Student: The target is an EthD domain-containing protein with this sequence: MYKLIATWSAPPAAQLDEFERHYESVHAPAAAKVPHLRRIVLTRTADGLEGGRPGFHRVAEMLFDSPEALAESSRSDEWAAMRADAGEMVERFGVDLTVALGWETELPLGS

The starting binder is a nanobody, numbered sequentially along its chain: EVQLVESGGGVVQPGGSLRLSCAASGFTFSRYIMSWVRQAPGKGPEWVSSIWPIGDIKLYADSVKGRFTISRDNSKNTLYLQMNSLRPEDTALYYCARDKLFGGKDGLEYSSQGTLVTVSS

The predicted pose of the binder on its target:
Amino acid sequence: MYKLIATWSAPPAAQLDEFERHYESVHAPAAAKVPHLRRIVLTRTADGLEGGRPGFHRVAEMLFDSPEALAESSRSDEWAAMRADAGEMVERFGVDLTVALGWETELPLGS
Amino acid sequence: EVQLVESGGGVVQPGGSLRLSCAASGFTFSRYIMSWVRQAPGKGPEWVSSIWPIGDIKLYADSVKGRFTISRDNSKNTLYLQMNSLRPEDTALYYCARDKLFGGKDGLEYSSQGTLVTVSS
């Protein structure tokens, strides 16, 4: 299956609560509406290991059957709405958004 | 600043071939999905083909599958569209586009000019 990974940097501390409310109530629901989406997984990072800071604050993983399915979805009105909201968040909260694409391989777990 | 300059359009007979080129500058070409989009007279833009950054994945609209081939040369910052078995329905202004899936309000970034392909008997 084919995946889009979106990573968000942390907003300024004073805007963190507002960022989280918007992400959960507006952006994530918009992302969940895009056609051909098989699964969406959202992560809010905790503290980094060994006293380090995490490299990102929020991660979204959007799973599609194929690159063709993702590309068709990306031409939809729902995708355009999600993209427009993402652009507004970057401007409003001063965050960085990085996107990667790739094939997902799931390893079976043994006993 | 992103610049995309298409070339290779012209007038050809049905069944003929053309090769379009797109010279890109102002961005790291090898990091982007690139696309061809066409606009026939009196119609809106129609997606034609896309190619992933390293060229491993190539996608085509059903109307052009088997006839058109997208390619790229990342060392020359150039996108190509080989068009074979051309039909009158392929008559359009052809644009290359940088595909931004996320970030800001812009999705596809087109050139201002395009290159005209006319298929007529």

Where do they meet?

Tutor: The structures and binding effects here are all model predictions, so experiments might show something different. The site spans helices and strands of the target. The binder's Trp52 hydrogen-bonds to target Tyr2 and rests against target Pro67 and Leu101. Binder Ile57 also lies against Tyr2 and Pro67, while binder Leu59 meets target Glu68 and binder Trp47 meets target Arg75. The binder's own Leu101 touches target Leu101 and makes a backbone hydrogen bond with target Trp79. Next to it, binder Phe102 nestles among target Leu4, Ala6, Met82, Leu97 and Val99.

Student: Does the first step, L59W+G104Q+D106A, render the binder less effective at binding the target?

Tutor: Yes, it is predicted to be far less effective. Beforehand, binder Leu59 rests on target Glu68, and binder Gly104 and Asp106 graze target Arg83. The variant has no reliable placement, so its contacts are unknown. Tryptophan may be too bulky, but the three mutations cannot be judged separately.

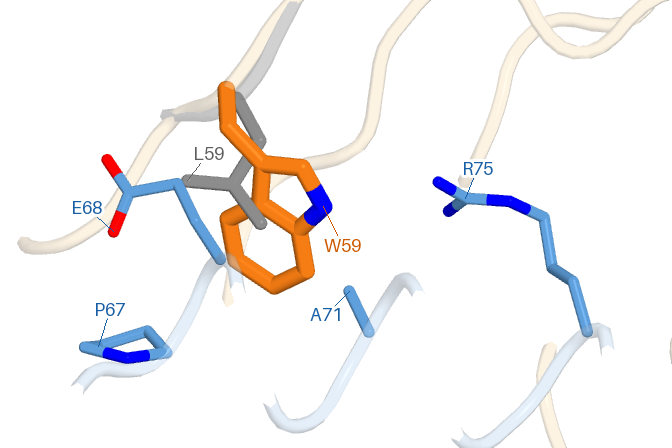
L59W is laid onto the earlier pose, with the old side chain gray, the new one orange, and target Pro67, Glu68, Ala71 and Arg75 blue. Each close-up shows one of several predicted models, with close polar atoms joined by dashes; a bond that most other predictions lack is treated as absent in the text.

Student: How does the L59R variant compare with the running best in affinity?

Tutor: It falls far short in the prediction. Arginine might seem a natural partner for target Glu68, which the leucine touches, yet no dependable binding arrangement emerges. Perhaps this position needs a moderately sized nonpolar side chain more than an opposite charge.

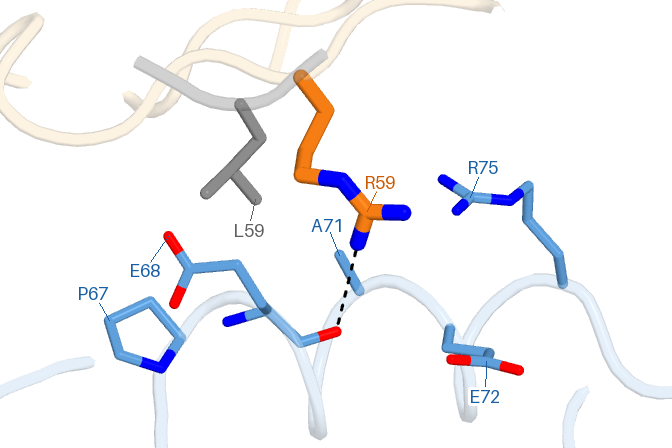
L59R is shown with target Pro67, Glu68, Ala71, Glu72 and Arg75.

Student: Does G104I+K105R favour binding or disfavour it?

Tutor: It disfavours binding, as modelled. Binder Gly104 and Lys105 only brush target Arg83, with the glycine also near target Gly87, and the variant's position is uncertain. A branched isoleucine could restrict a loop that glycine leaves flexible, though such faint contacts do not explain the loss.

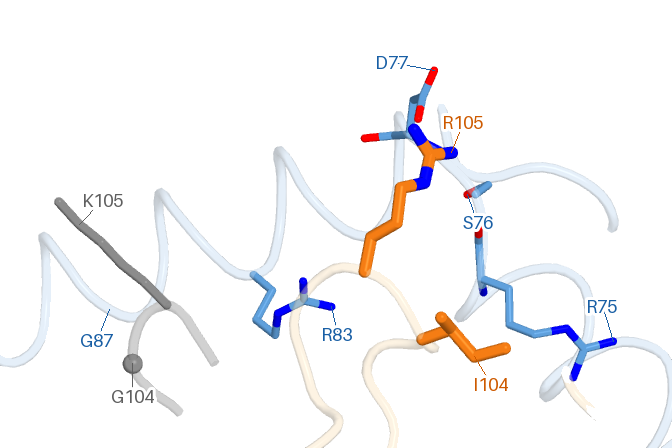
G104I+K105R is laid onto the earlier pose near target Arg75, Ser76, Asp77, Arg83 and Gly87.

Student: I need a binder at least as good as the running best. Does I57V+F102T+G107A clear that bar?

Tutor: No, it is predicted to fall far short, and it finds no convincing fit. Threonine replaces the binder's Phe102 ring in the hydrophobic patch around target Leu4 and Val99, and valine shortens the side chain facing target Tyr2 and Pro67. Either could cost packing, and the change at binder Gly107, which skims target Arg83, may also contribute.

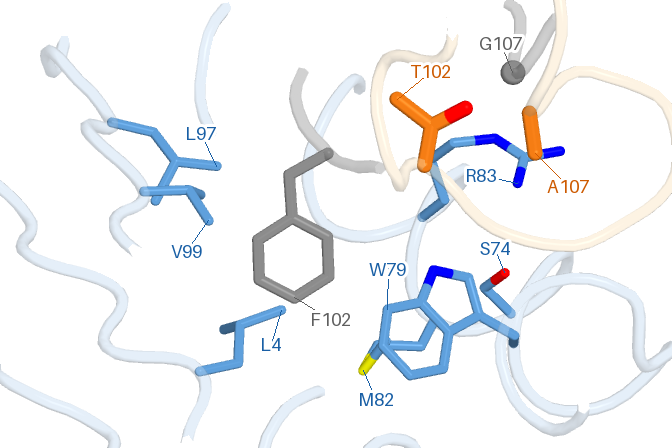
F102T and G107A are laid onto the earlier pose with target Leu4, Trp79, Met82, Arg83, Leu97 and Val99.

Student: Weaker or stronger: the binder with I57L+K105R+G107I?

Tutor: Much weaker, by prediction. The mutations reshape binder Ile57, which lies on target Tyr2 and Pro67, and enlarge two binder residues at the fringe of target Arg83. With no trustworthy structure for the new complex, this step alone cannot assign the blame.

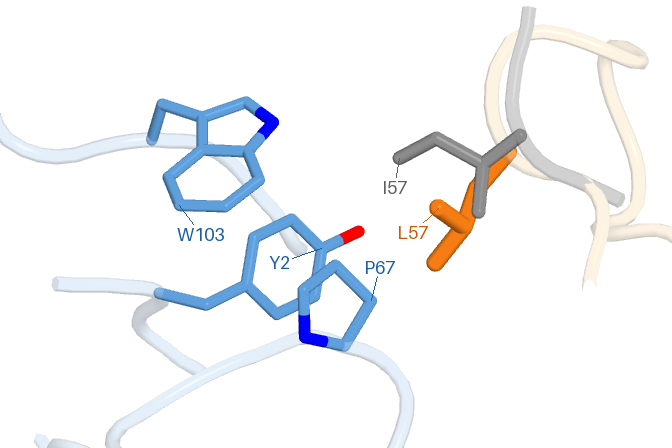
I57L is shown with target Tyr2, Pro67 and Trp103.

Student: What's the verdict on G103R?

Tutor: Neutral, with predicted binding about unchanged. Binder Gly103 hardly reaches target Arg83 and Leu97, whereas arginine hydrogen-bonds to the Leu97 backbone. Meanwhile, binder Ile57 loses its contact with target Tyr2, so gain and loss may cancel. The starting design remains the running best.

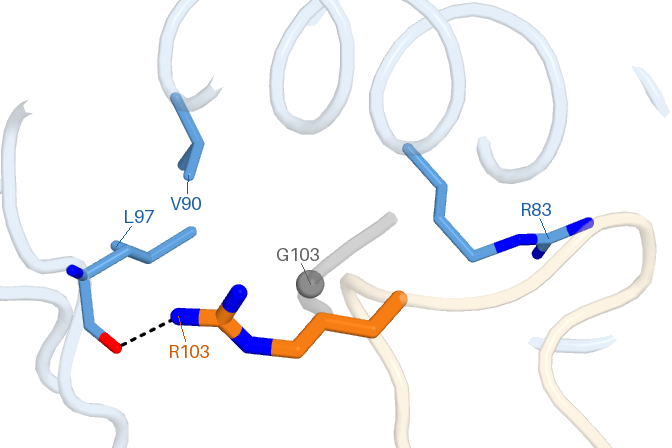
G103R is shown with target Arg83, Val90 and Leu97.

Student: Does I57L+K105R+G107L make the binder less effective?

Tutor: Yes, far less effective in the model, with no settled pose to inspect. Putting leucine instead of isoleucine at binder position 107, near target Arg83, does not rescue the combination. Both versions also alter the binder's Ile57 and Lys105.

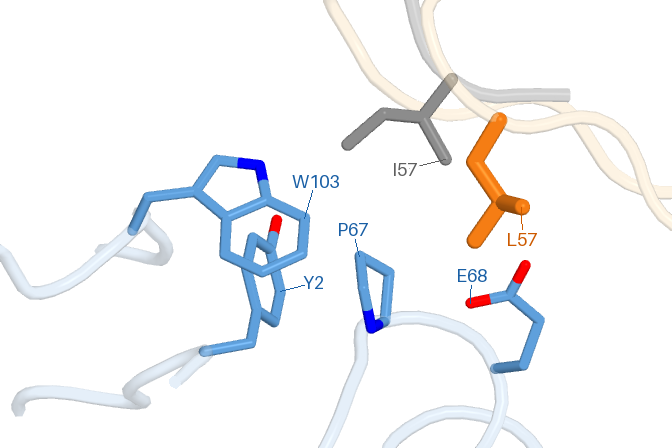
I57L is shown with target Tyr2, Pro67, Glu68 and Trp103.

Student: How does I57L alone compare with the running best?

Tutor: Its predicted affinity falls far short, and it cannot be placed reliably. Leucine matches isoleucine in size but branches one carbon farther out, so the fit against target Tyr2 and Pro67 seems to depend on shape. This mutation could account for both failed combinations containing it, although that does not clear its companions.

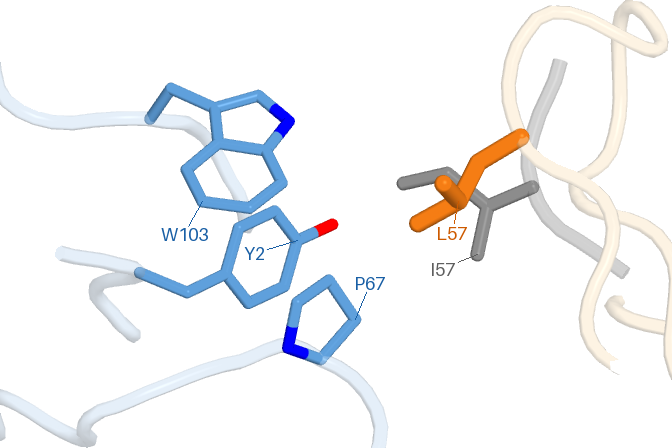
I57L alone is shown with target Tyr2, Pro67 and Trp103.

Student: Does G55E favour binding or disfavour it?

Tutor: It favours binding in the prediction and becomes the running best. Binder Gly55 has no steady contact, but glutamate reaches target Tyr2 and Pro67, lying against both and hydrogen-bonding to the tyrosine. A carboxylate is a good acceptor for a tyrosine hydroxyl, which plausibly helps.

The pose also shifts. Binder Trp52 gives up its own bond to Tyr2 and gains contact with target Leu70 and Ala71, and binder Ile54 meets target Leu101. Binder Ile57 leaves Tyr2, and binder Leu59 leaves target Glu68. The benefit may come from this whole rearrangement.

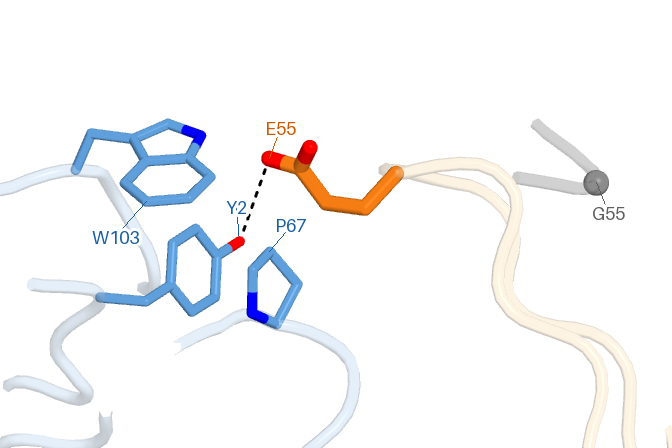
G55E is shown with target Tyr2, Pro67 and Trp103, with the old binder laid onto the new pose.

Student: Does adding R31S+I33V+G104E give a binder at least as good as the running best?

Tutor: Yes, it is predicted to surpass it, and all three mutations are carried forward with G55E. Binder positions 31 and 33 have no lasting target contact before or after. Where binder Gly104 only grazes target Arg83, Glu104 makes a backbone hydrogen bond with it, as does binder Lys105.

Binder Trp52 and Leu101 also gain contact with target Ser74. In exchange, that leucine loses packing against target Trp79 and Leu101, and binder Phe102 leaves target Met82. The loop may be better seated, but no single mutation can take the credit.

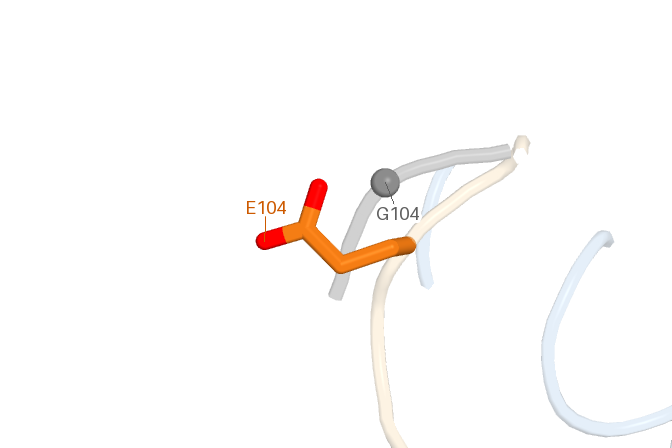
G104E is shown with no target residue close enough to be drawn.

Student: Weaker or stronger with I57L+L59A?

Tutor: Much weaker, as computed. In the running best, binder Leu59 lies along target Ala71, Glu72 and Arg75, and alanine keeps none of those contacts. Binder Leu57 retains the isoleucine's contacts with target Pro67 and Ala71 and adds Glu68. Lost packing at 59 is a plausible cause, but I57L is harmful by itself in the starting design, so both may matter.

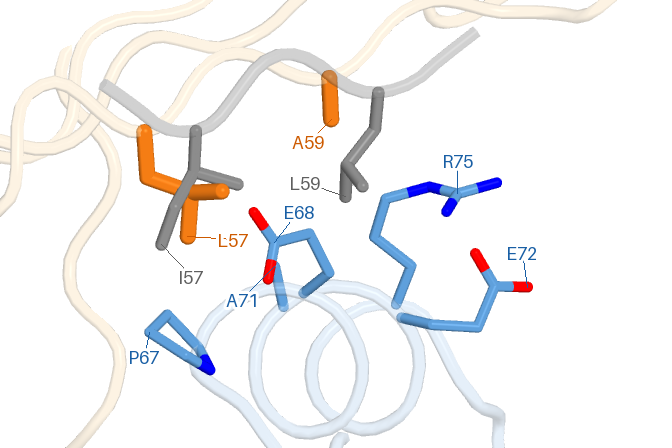
I57L+L59A is shown with target Pro67, Glu68, Ala71, Glu72 and Arg75.

Student: What's the verdict on F102I?

Tutor: Unfavourable, with much weaker predicted binding. Binder Phe102 now sits against target Leu4, Trp79 and Val99, and isoleucine no longer reaches Leu4. Elsewhere, the hydrogen bonds from binder Glu55 to target Tyr2 and from binder Glu104 to target Arg83 disappear, and binder Leu101 leaves target Ser74. Being hydrophobic is apparently not enough, and the ring's reach may help keep the wider interface aligned.

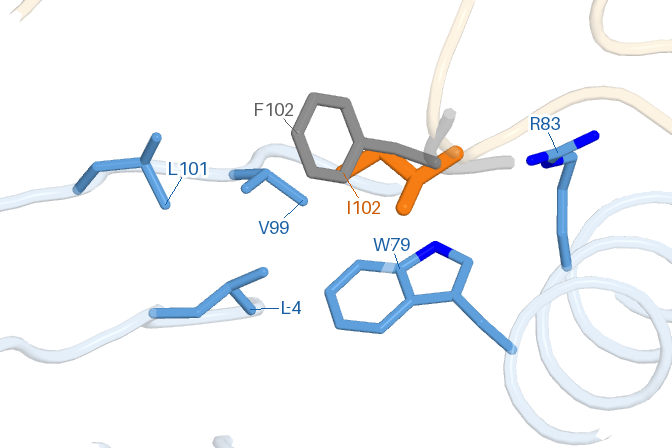
F102I is shown with target Leu4, Trp79, Arg83, Val99 and Leu101.

Student: Does L101F render the binder less effective?

Tutor: Yes, it is expected to be far less effective. Binder Leu101 touches target Ser74 and has a backbone hydrogen bond with target Trp79. Phenylalanine instead presses against target Leu4, Trp79 and Val99, the patch that binder Phe102 uses. Phe102 gains target Leu97, but the binder loses Glu55's hydrogen bond to target Tyr2, Asp99's salt bridge with target Arg75 and Lys105's packing against target Glu88. A second ring may crowd the patch and displace those polar contacts.

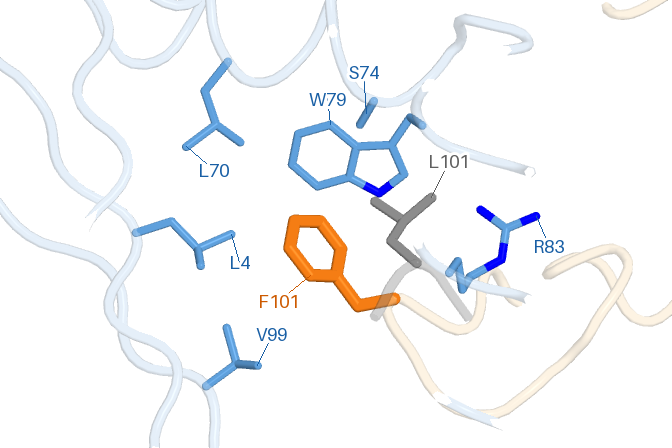
L101F is shown with target Leu4, Leu70, Ser74, Trp79, Arg83 and Val99.

Student: How does I57L+G103E+K105E compare with the running best in affinity?

Tutor: It falls far short in the model and has no well-defined placement. Binder Lys105 lies against target Gly87 and Glu88 and forms a salt bridge with target Glu91, so a glutamate there would probably be repelled. However, G103E adds another acid at a lightly touching position, and I57L is present again, so the charge reversal is not isolated.

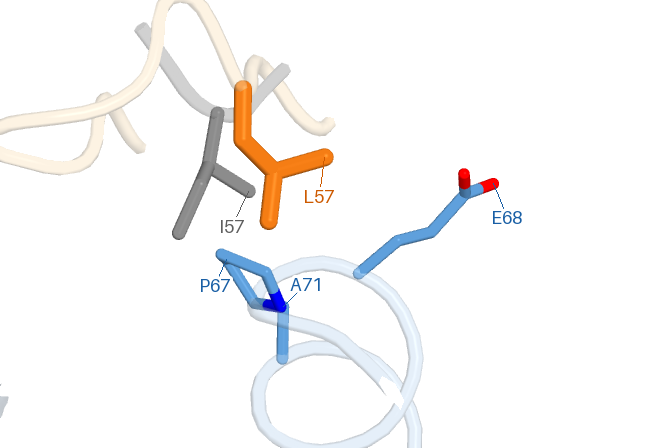
I57L is shown with target Pro67, Glu68 and Ala71.

Student: Does S35K+E55R+I57A favour binding or disfavour it?

Tutor: It strongly disfavours predicted binding, leaving the new contacts uncertain. Arginine's side chain cannot accept a hydrogen bond from target Tyr2 as binder Glu55 can, and alanine removes most of the side chain facing target Pro67 and Ala71. Binder Ser35 has no steady target contact, though lysine there might disturb the nanobody itself. Any of these could contribute.

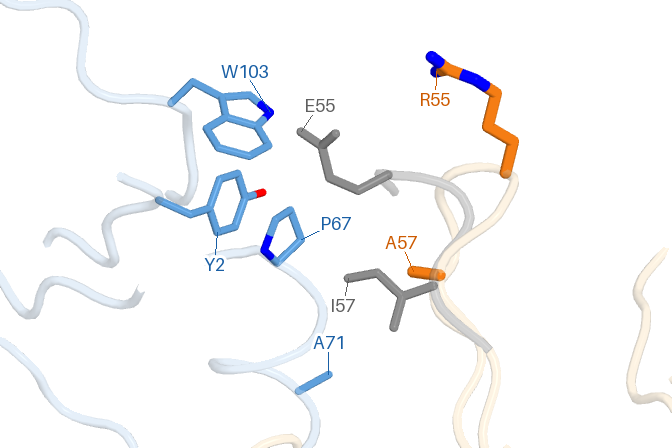
E55R and I57A are laid onto the earlier pose with target Tyr2, Pro67, Ala71 and Trp103.

Student: With the running best as the bar, does D106E+E109D clear it?

Tutor: Yes, it surpasses it in the prediction, and both mutations are kept. Each preserves a negative charge while changing side-chain length. Binder residue 106 only brushes target Arg83 either way, residue 109 makes no steady contact, and binder Asp99 loses its salt bridge with target Arg75. The contacts do not explain this gain.

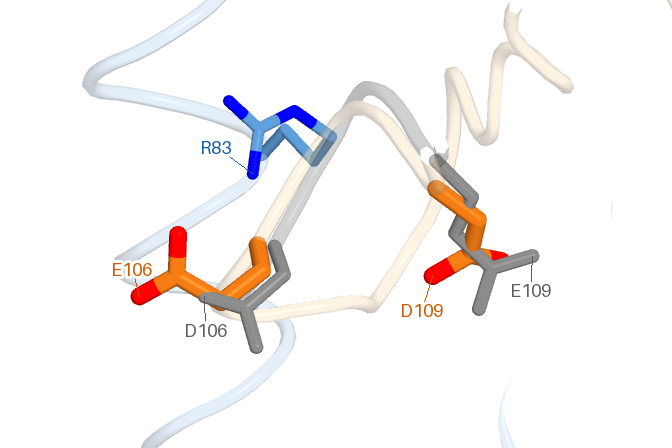
D106E+E109D is shown with target Arg83.

Student: Which design is best overall?

Tutor: The one carrying R31S+I33V+G55E+G104E+D106E+E109D, which is predicted to bind far better than the start and has a confidently modelled interface. Its sequence is: EVQLVESGGGVVQPGGSLRLSCAASGFTFSSYVMSWVRQAPGKGPEWVSSIWPIEDIKLYADSVKGRFTISRDNSKNTLYLQMNSLRPEDTALYYCARDKLFGEKEGLDYSSQGTLVTVSS

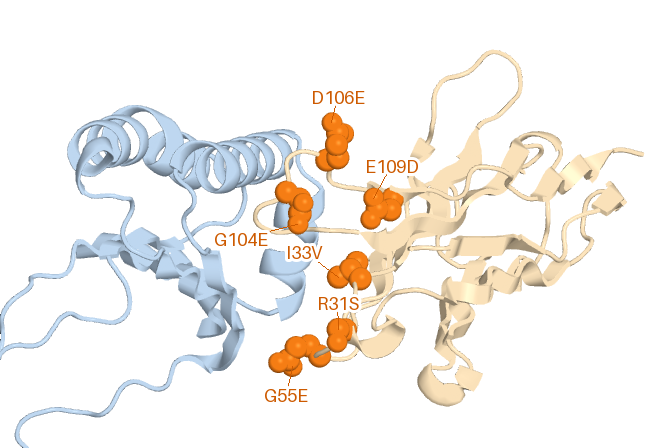
The whole final complex shows the target in pale blue, the binder in pale orange and the side chains that differ from the start as orange spheres.

Student: So what does this target want from a binder?

Tutor: The predictions favour closely fitted nonpolar side chains flanked by polar contacts. On the binder, that means the Phe102 ring against target Leu4, Trp79 and Val99, with leucine beside it at 101. Binder Trp47, Trp52, Ile57 and Leu59 cover the target's helical stretch from Pro67 to Arg75, and binder Ile54 meets target Leu101.

For polar contacts, they favour glutamate at binder position 55, bonding to target Tyr2. The best design also has backbone hydrogen bonds linking binder Glu104 and Lys105 to target Arg83, with that lysine's positive charge paired with target Glu88 and Glu91.

Single mutations argue against leucine at binder position 57, arginine at 59, phenylalanine at 101 and isoleucine at 102. Combined mutations suggest, less firmly, avoiding smaller side chains at 57 and 59 and reversed charges at 55 and 105.